Fitting an antibody to the strands and helices of HypA

Exposed strands pose a double chemical problem: their backbone groups need hydrogen bonds to replace lost water, while neighbouring nonpolar side chains need cover. The site considered here, on the nickel metallochaperone HypA from Pseudomonadota, combined such strands with helices and scattered charges. The antibody Fv designs were never made or assayed, so all structures and binding effects are computed predictions.

Target: MHEAHLMKDFIHKIEQIAVQEKAKKVTSVRVWLGALTNMSSAHFMEHFMQSSVGTIAEGALVETVISTDFLDKNAQNIIIDSLEVDL

Starting antibody: VH: QVQLQESGPGLVKPSETLSVTCTVSGGRSINNKHDYGWIRQPPGKGLEWIGSIDDDGNTYYNPSLKSRVTISVDTSKNQFSLKLSSVTAADTAVYYCARGPKPTYNSNGNLLGTIFQHWGQGTLVTVSS VL: DIQMTQSPSTLSASVGDSVTITCRASQSIDDNLAWYQQKPGKAPKLLIYKASYRYSGVPSRFSGSGSGTEFTLTISSLQPDDFATYYCQQYYTASATFGQGTKLEIK

Here is the predicted structure of the unmutated complex.
Amino acid sequence: MHEAHLMKDFIHKIEQIAVQEKAKKVTSVRVWLGALTNMSSAHFMEHFMQSSVGTIAEGALVETVISTDFLDKNAQNIIIDSLEVDL
Amino acid sequence: QVQLQESGPGLVKPSETLSVTCTVSGGRSINNKHDYGWIRQPPGKGLEWIGSIDDDGNTYYNPSLKSRVTISVDTSKNQFSLKLSSVTAADTAVYYCARGPKPTYNSNGNLLGTIFQHWGQGTLVTVSS
Amino acid sequence: DIQMTQSPSTLSASVGDSVTITCRASQSIDDNLAWYQQKPGKAPKLLIYKASYRYSGVPSRFSGSGSGTEFTLTISSLQPDDFATYYCQQYYTASATFGQGTKLEIK
């Protein structure tokens, strides 16, 4: 799965949760990076900052957790670990 | 919005214990935990981290102060507190509470520190006879 | 214990100028550096985290860079609202350390 596609889906999932919570802004995100995505923290952050412009997640405090388990069932994915929102 | 508010006595006598409480309100967390910090600033001086406590009760103290510091959290009241014992005039400062996400581990497996995302407005505590 | 040293201590500039503030760590802290802005009588406000990422609501004229031991905060096209004191903070360890601050004053 291409990195751009993973990022688009990731931001879309954040937006869906924010709508469900009736949030006005996403202030924090923790993301789990699967080992087979081959994403560094810096690489993810660059894409996220570009793709989140104009979205509810723009400017969020983002933290990454990088998996080294290539056998994990989610090794090819990026997963929302936690969020904080303003209502 | 997340809001932090310090409260406590503005005047403390030398040798006594300084006590400040922070009340946290607003915002919504989905599956995340926080780290709560105390930072002080003597008048006209810079910022000094005093210590932190996370939602699991783990504490971290500035080594220069740790013998005199206790930080606690009361999750039922959304409050966390600072006690600093045996105060002198050098402890006169504005005391800030602050909050950020509970830190993650770096690639070497070492626990990172806190990014202080939300701050209270601060409260001046004066140590004077 | 990780020491953070800022320079300069005070910086004078005019509206419209570009300025750079430097923060140096006594050992490598990777990119685990935050910048805060503080105005008189107010609490610090988070500007930059992870050396270069702007927090919510921070104008694009603020930019951060660096890794390891040397870090900079650059403010381009200074506005009246930007005259404040700036602090760097390492979060490489649980024991946070702030730089001593840089006061940015109007010339």

Numbering is sequential along each chain. H: and L: mark the antibody's heavy and light chains, and target residues have no prefix. Each trial modified the incumbent, the best design so far, and was compared with it.

Trial 1, H:K102T+H:T104I in CDR-H3, was predicted to bind better. Position 102 kept its backbone hydrogen bond to target R30, and isoleucine replaced threonine against that arginine. The extra hydrocarbon may have suited the aliphatic stem of R30, though neither mutation was tested alone. Despite losing contacts from H:P101 to E63 and L:K50 to M45, the variant became the incumbent.

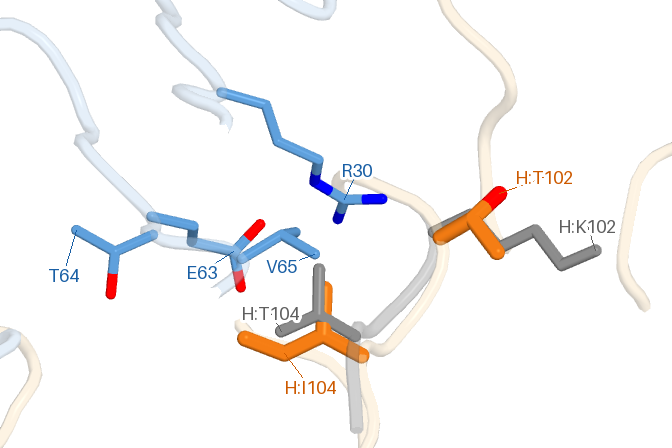
H:K102T+H:T104I near R30, E63, T64 and V65, with old side chains gray, new ones orange and target residues blue. The close-ups each come from a single predicted structure, whose polar contacts are dashed; the text follows the consensus of the predictions, so the two can differ.

Trial 2 combined H:N32D+L:Y49S and was predicted to bind far worse, with no reliable placement on HypA. H:N32 had hydrogen-bonded to S82, while framework residue L:Y49 had covered M45 and L61 and bonded to the backbone of A60 and V62. Serine probably lacked the reach for this, but the new aspartate could also have contributed.

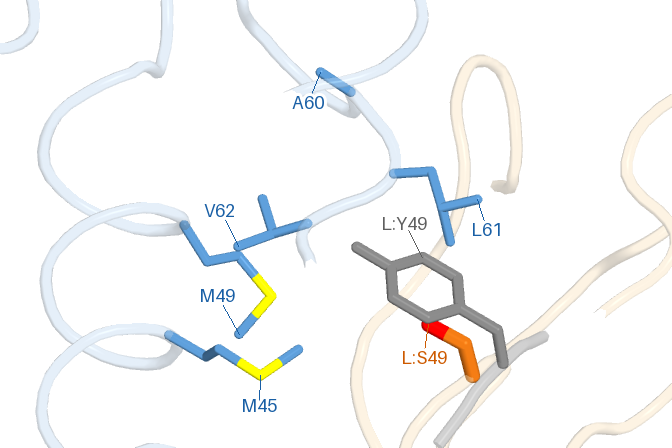
L:Y49S beside target M45, A60, L61 and V62.

In trial 3, L:Y53D alone gave far worse predicted binding. This CDR-L2 tyrosine had rested on the helical methionines M45 and M49, and the variant could not be positioned dependably. A small carboxylate was presumably a poor cover for those nonpolar side chains.

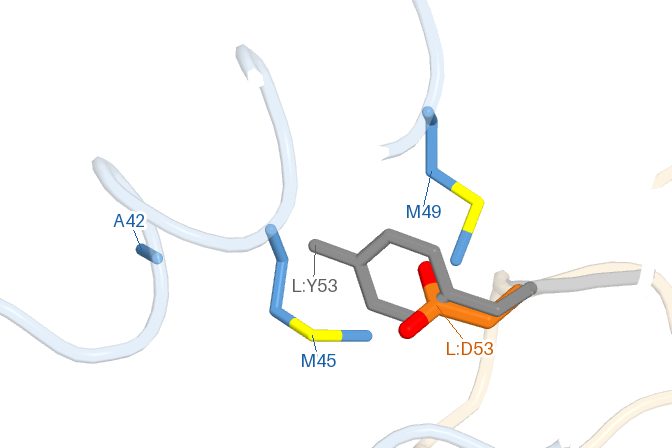
L:Y53D, overlaid on the earlier design's pose, near target M45 and M49.

Far worse binding was also predicted for trial 4, H:I104F+L:Y49W, whose bound arrangement was uncertain. Phenylalanine enlarged the side chain that had met R30, and tryptophan removed the hydroxyl that had reached the backbone of A60 and V62. Either crowding or lost hydrogen bonds could have been responsible.

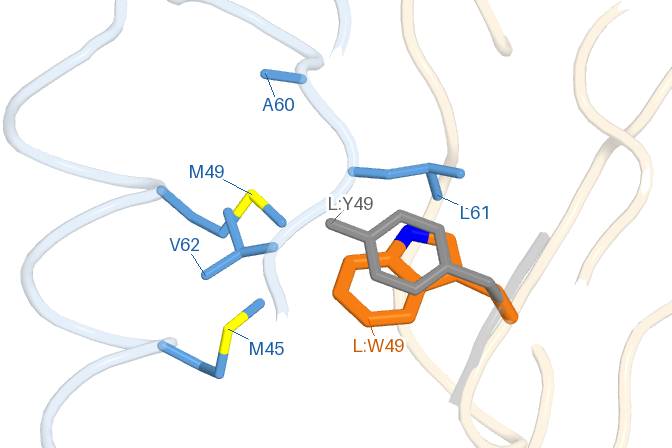
L:Y49W with target M45, A60, L61 and V62.

Trial 5 introduced H:R28V in CDR-H1 and was predicted to bind far worse. The arginine had formed a salt bridge with E21, lain along V85 and L87, and paired its backbone with V85. No trustworthy complex emerged with valine, suggesting that charge, length or both mattered.

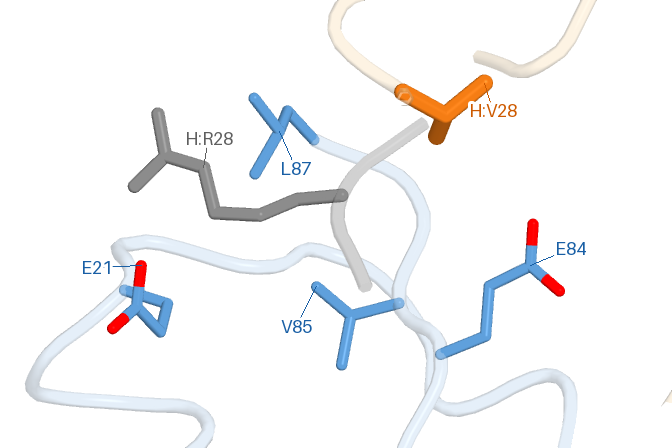
H:R28V, superimposed on the earlier design's pose, near target E21, V85 and L87.

For trial 6, H:N31P+L:Y55R, predicted binding was far worse and the geometry unresolved. H:N31 had hydrogen-bonded to the D81 backbone, and L:Y55 had covered A60 and L61. Proline cannot donate a hydrogen bond, and arginine would bring charge to a nonpolar patch, so either was a plausible cause.

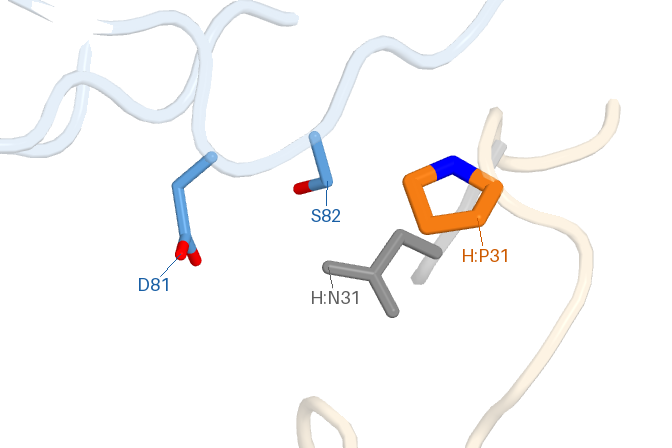
H:N31P next to target D81 and S82.

Trial 7, H:S29K, was predicted to bind far worse. Serine and lysine alike only grazed L83 and E84, and H:H34 even gained a hydrogen bond to E84. The contacts did not explain the decline.

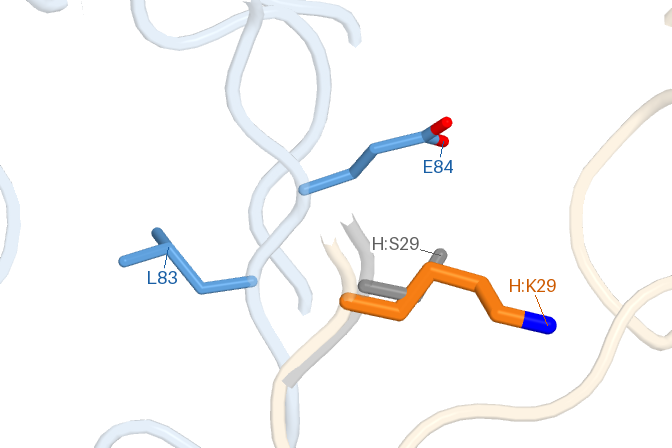
H:S29K alongside target L83 and E84.

With H:T102V+H:Q117F, trial 8 was predicted to bind far worse and yielded no credible binding mode. Valine could in principle have kept the backbone bond from position 102 to R30. H:Q117, however, had touched L61 and hydrogen-bonded to S28 and the T27 backbone, bonds that a phenyl ring cannot supply. That made H:Q117F the likelier, though unproven, cause.

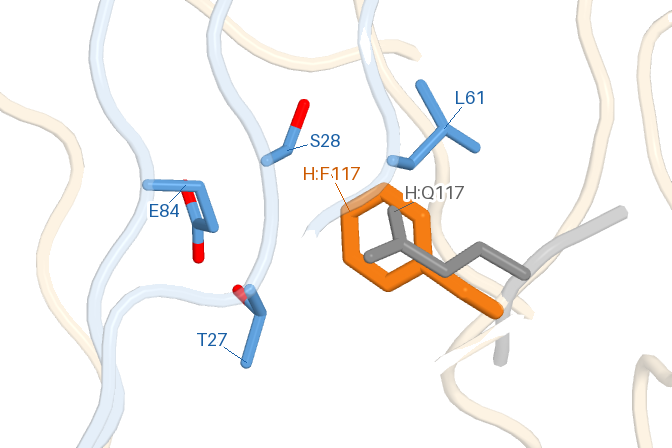
H:Q117F among target T27, S28, L61 and E84.

Trial 9 paired H:S29I+L:Y53I, and the prediction was far worse binding, without a dependable structure. H:S29 had hardly touched HypA, whereas L:Y53 had covered M45 and M49. Isoleucine may have been a poor substitute for a flat ring, but trial 7 had shown that position 29 was sensitive too.

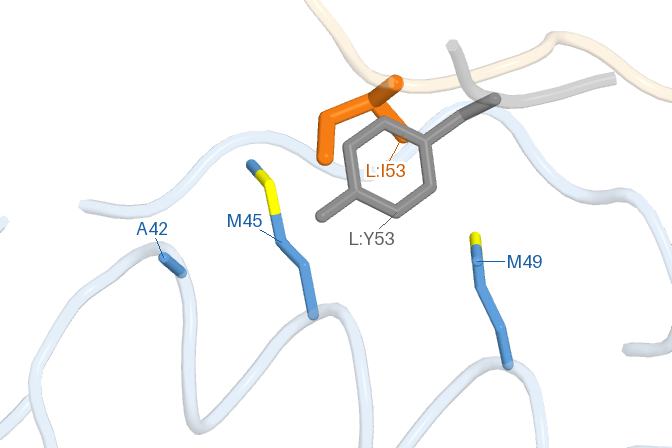
L:Y53I near target A42, M45 and M49.

Trial 10, H:R99I+L:Y53F, was predicted to bind worse. Phenylalanine retained the methionine contacts and added E46, consistent with a preference for a ring there. Isoleucine gave up the H:R99 salt bridge to E84 and found no steady partner, a plausible cost. Elsewhere, gains that included an H:H34 bond to E84 came with losses that included bonds to the D81 and A60 backbones. The trial 1 design remained the incumbent.

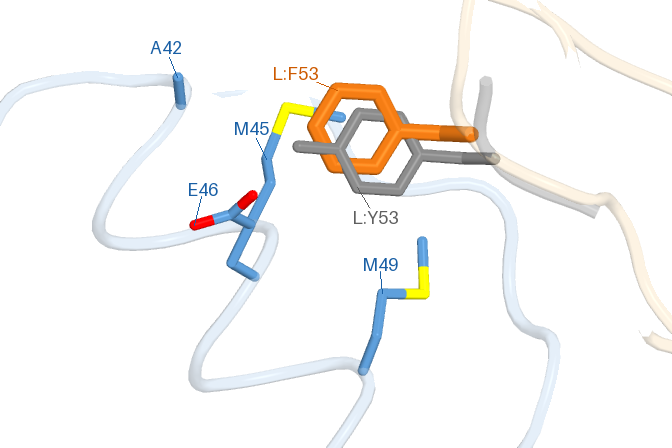
L:Y53F beside target M45, E46 and M49.

In trial 11, H:I30T+L:Y53R was predicted to bind far worse, and its placement was unreliable. H:I30 had met L83 through both packing and backbone pairing, while L:Y53 had lain on the methionines. Both mutations raised polarity at hydrophobic contacts, which probably hurt, although their effects could not be separated.

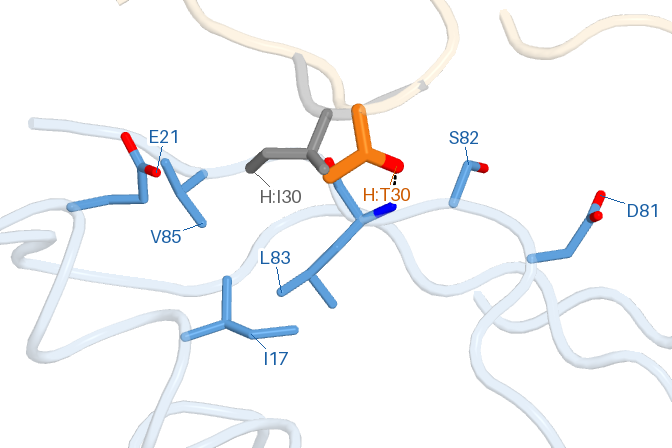
H:I30T with target I17, E21, L83 and V85.

Trial 12 placed H:Y105R+H:S107E in CDR-H3, and the variant was predicted to bind better. Neither position contacted HypA consistently before or after, although H:I30 gained packing against V85. An indirect effect on loop conformation was possible, but the contacts offered no clear explanation. Both mutations were carried forward.

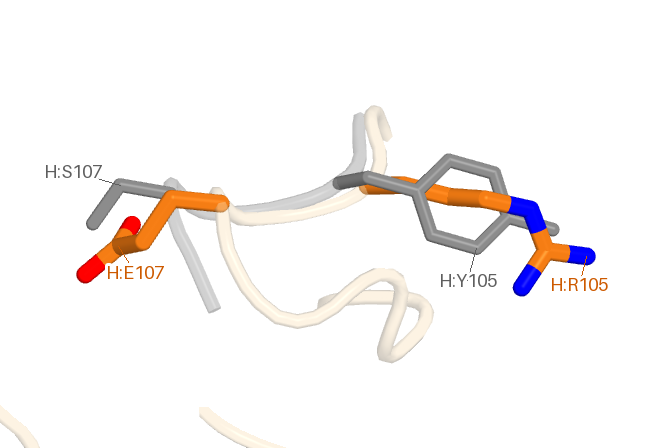
H:Y105R+H:S107E, with no target residue near enough to be drawn.

Better binding was predicted for trial 13, H:N32M. Asparagine had touched and hydrogen-bonded to S82; methionine gave up the bond but spread across S28, S82 and L83, while H:H34 gained a hydrogen bond to E84. The longer, flexible side chain apparently covered enough strand surface to repay the lost bond. This design became the incumbent.

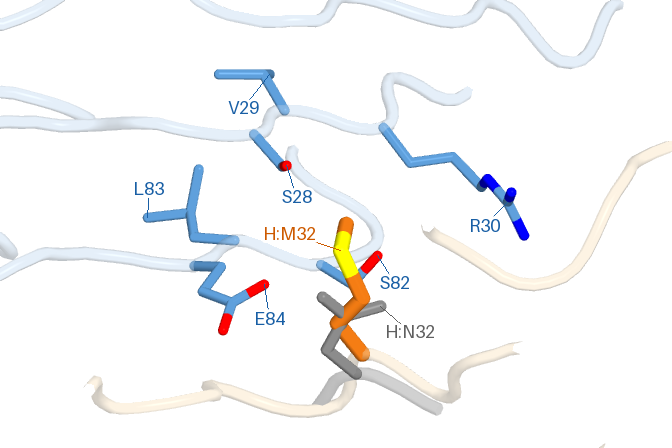
H:N32M near target S28, S82, L83 and E84.

Trial 14, H:G27N+L:S56T, was predicted to bind worse and was discarded. Glycine had only brushed V85, whereas asparagine touched and hydrogen-bonded to E84. Threonine preserved serine's packing and backbone bond with G59. H:R28 traded packing on V85 for E21, and H:Q1 lost D86, so the new bond may have come at the price of a shifted loop.

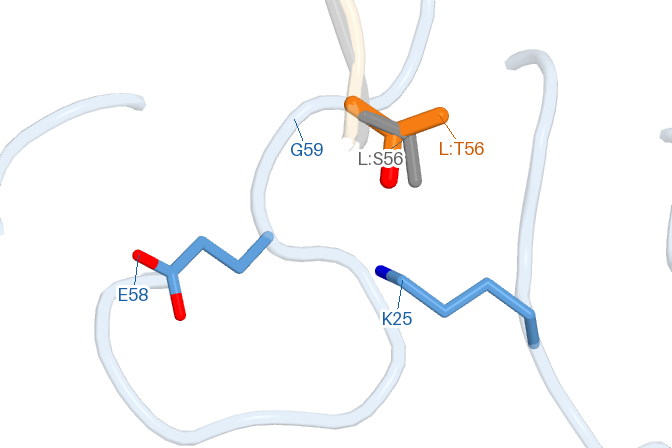
L:S56T beside target K25, E58 and G59.

Trial 15, H:T102D+H:I115P, left predicted binding about the same. Aspartate kept the backbone bond to R30 and added a salt bridge, while proline touched L61 as isoleucine had. The cost of stripping water from the charges may have cancelled the gain, or the mutations may have offset each other. The incumbent stayed.

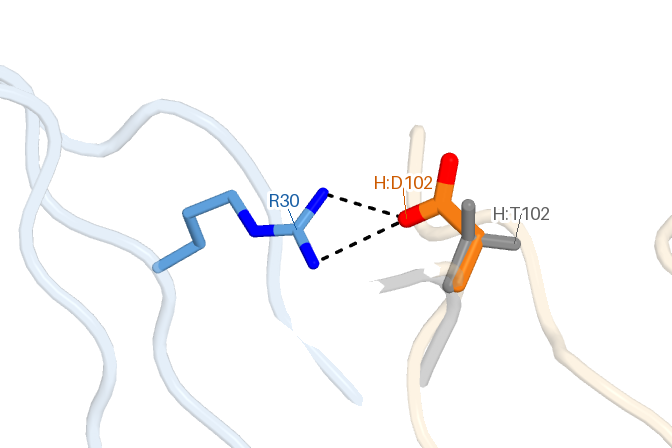
H:T102D with target R30.

The best design was therefore that of trial 13, carrying H:N32M+H:K102T+H:T104I+H:Y105R+H:S107E. It was predicted to bind far better than the starting antibody, with a confidently modelled interface.

Final antibody: VH: QVQLQESGPGLVKPSETLSVTCTVSGGRSINMKHDYGWIRQPPGKGLEWIGSIDDDGNTYYNPSLKSRVTISVDTSKNQFSLKLSSVTAADTAVYYCARGPTPIRNENGNLLGTIFQHWGQGTLVTVSS VL: DIQMTQSPSTLSASVGDSVTITCRASQSIDDNLAWYQQKPGKAPKLLIYKASYRYSGVPSRFSGSGSGTEFTLTISSLQPDDFATYYCQQYYTASATFGQGTKLEIK

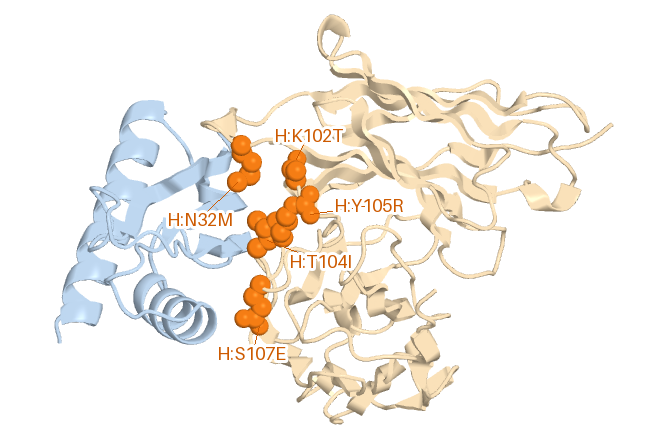
The final complex, with HypA pale blue, the antibody pale orange and side chains that differ from the start as orange spheres.

For this site, the predictions favored backbone hydrogen bonds flanked by nonpolar cover. Along the strand from D81 to V85, that meant hydrophobic H:I30, polar H:N31 and flexible H:M32, with arginines at H:28 and H:99 facing E21 and E84. Around S28 and R30, they favored the amide of H:Q117 and the pair H:T102 and H:I104. The patch of M45, M49 and L61 was best served by tyrosines at L:49, L:53 and L:55, and the charged pair H:R105 and H:E107 helped without steady contact. Many of these preferences rested on paired mutations. Single mutations argued most directly against valine at H:28, lysine at H:29 and aspartate at L:53, and an added hydrogen bond or salt bridge did not guarantee better predicted binding.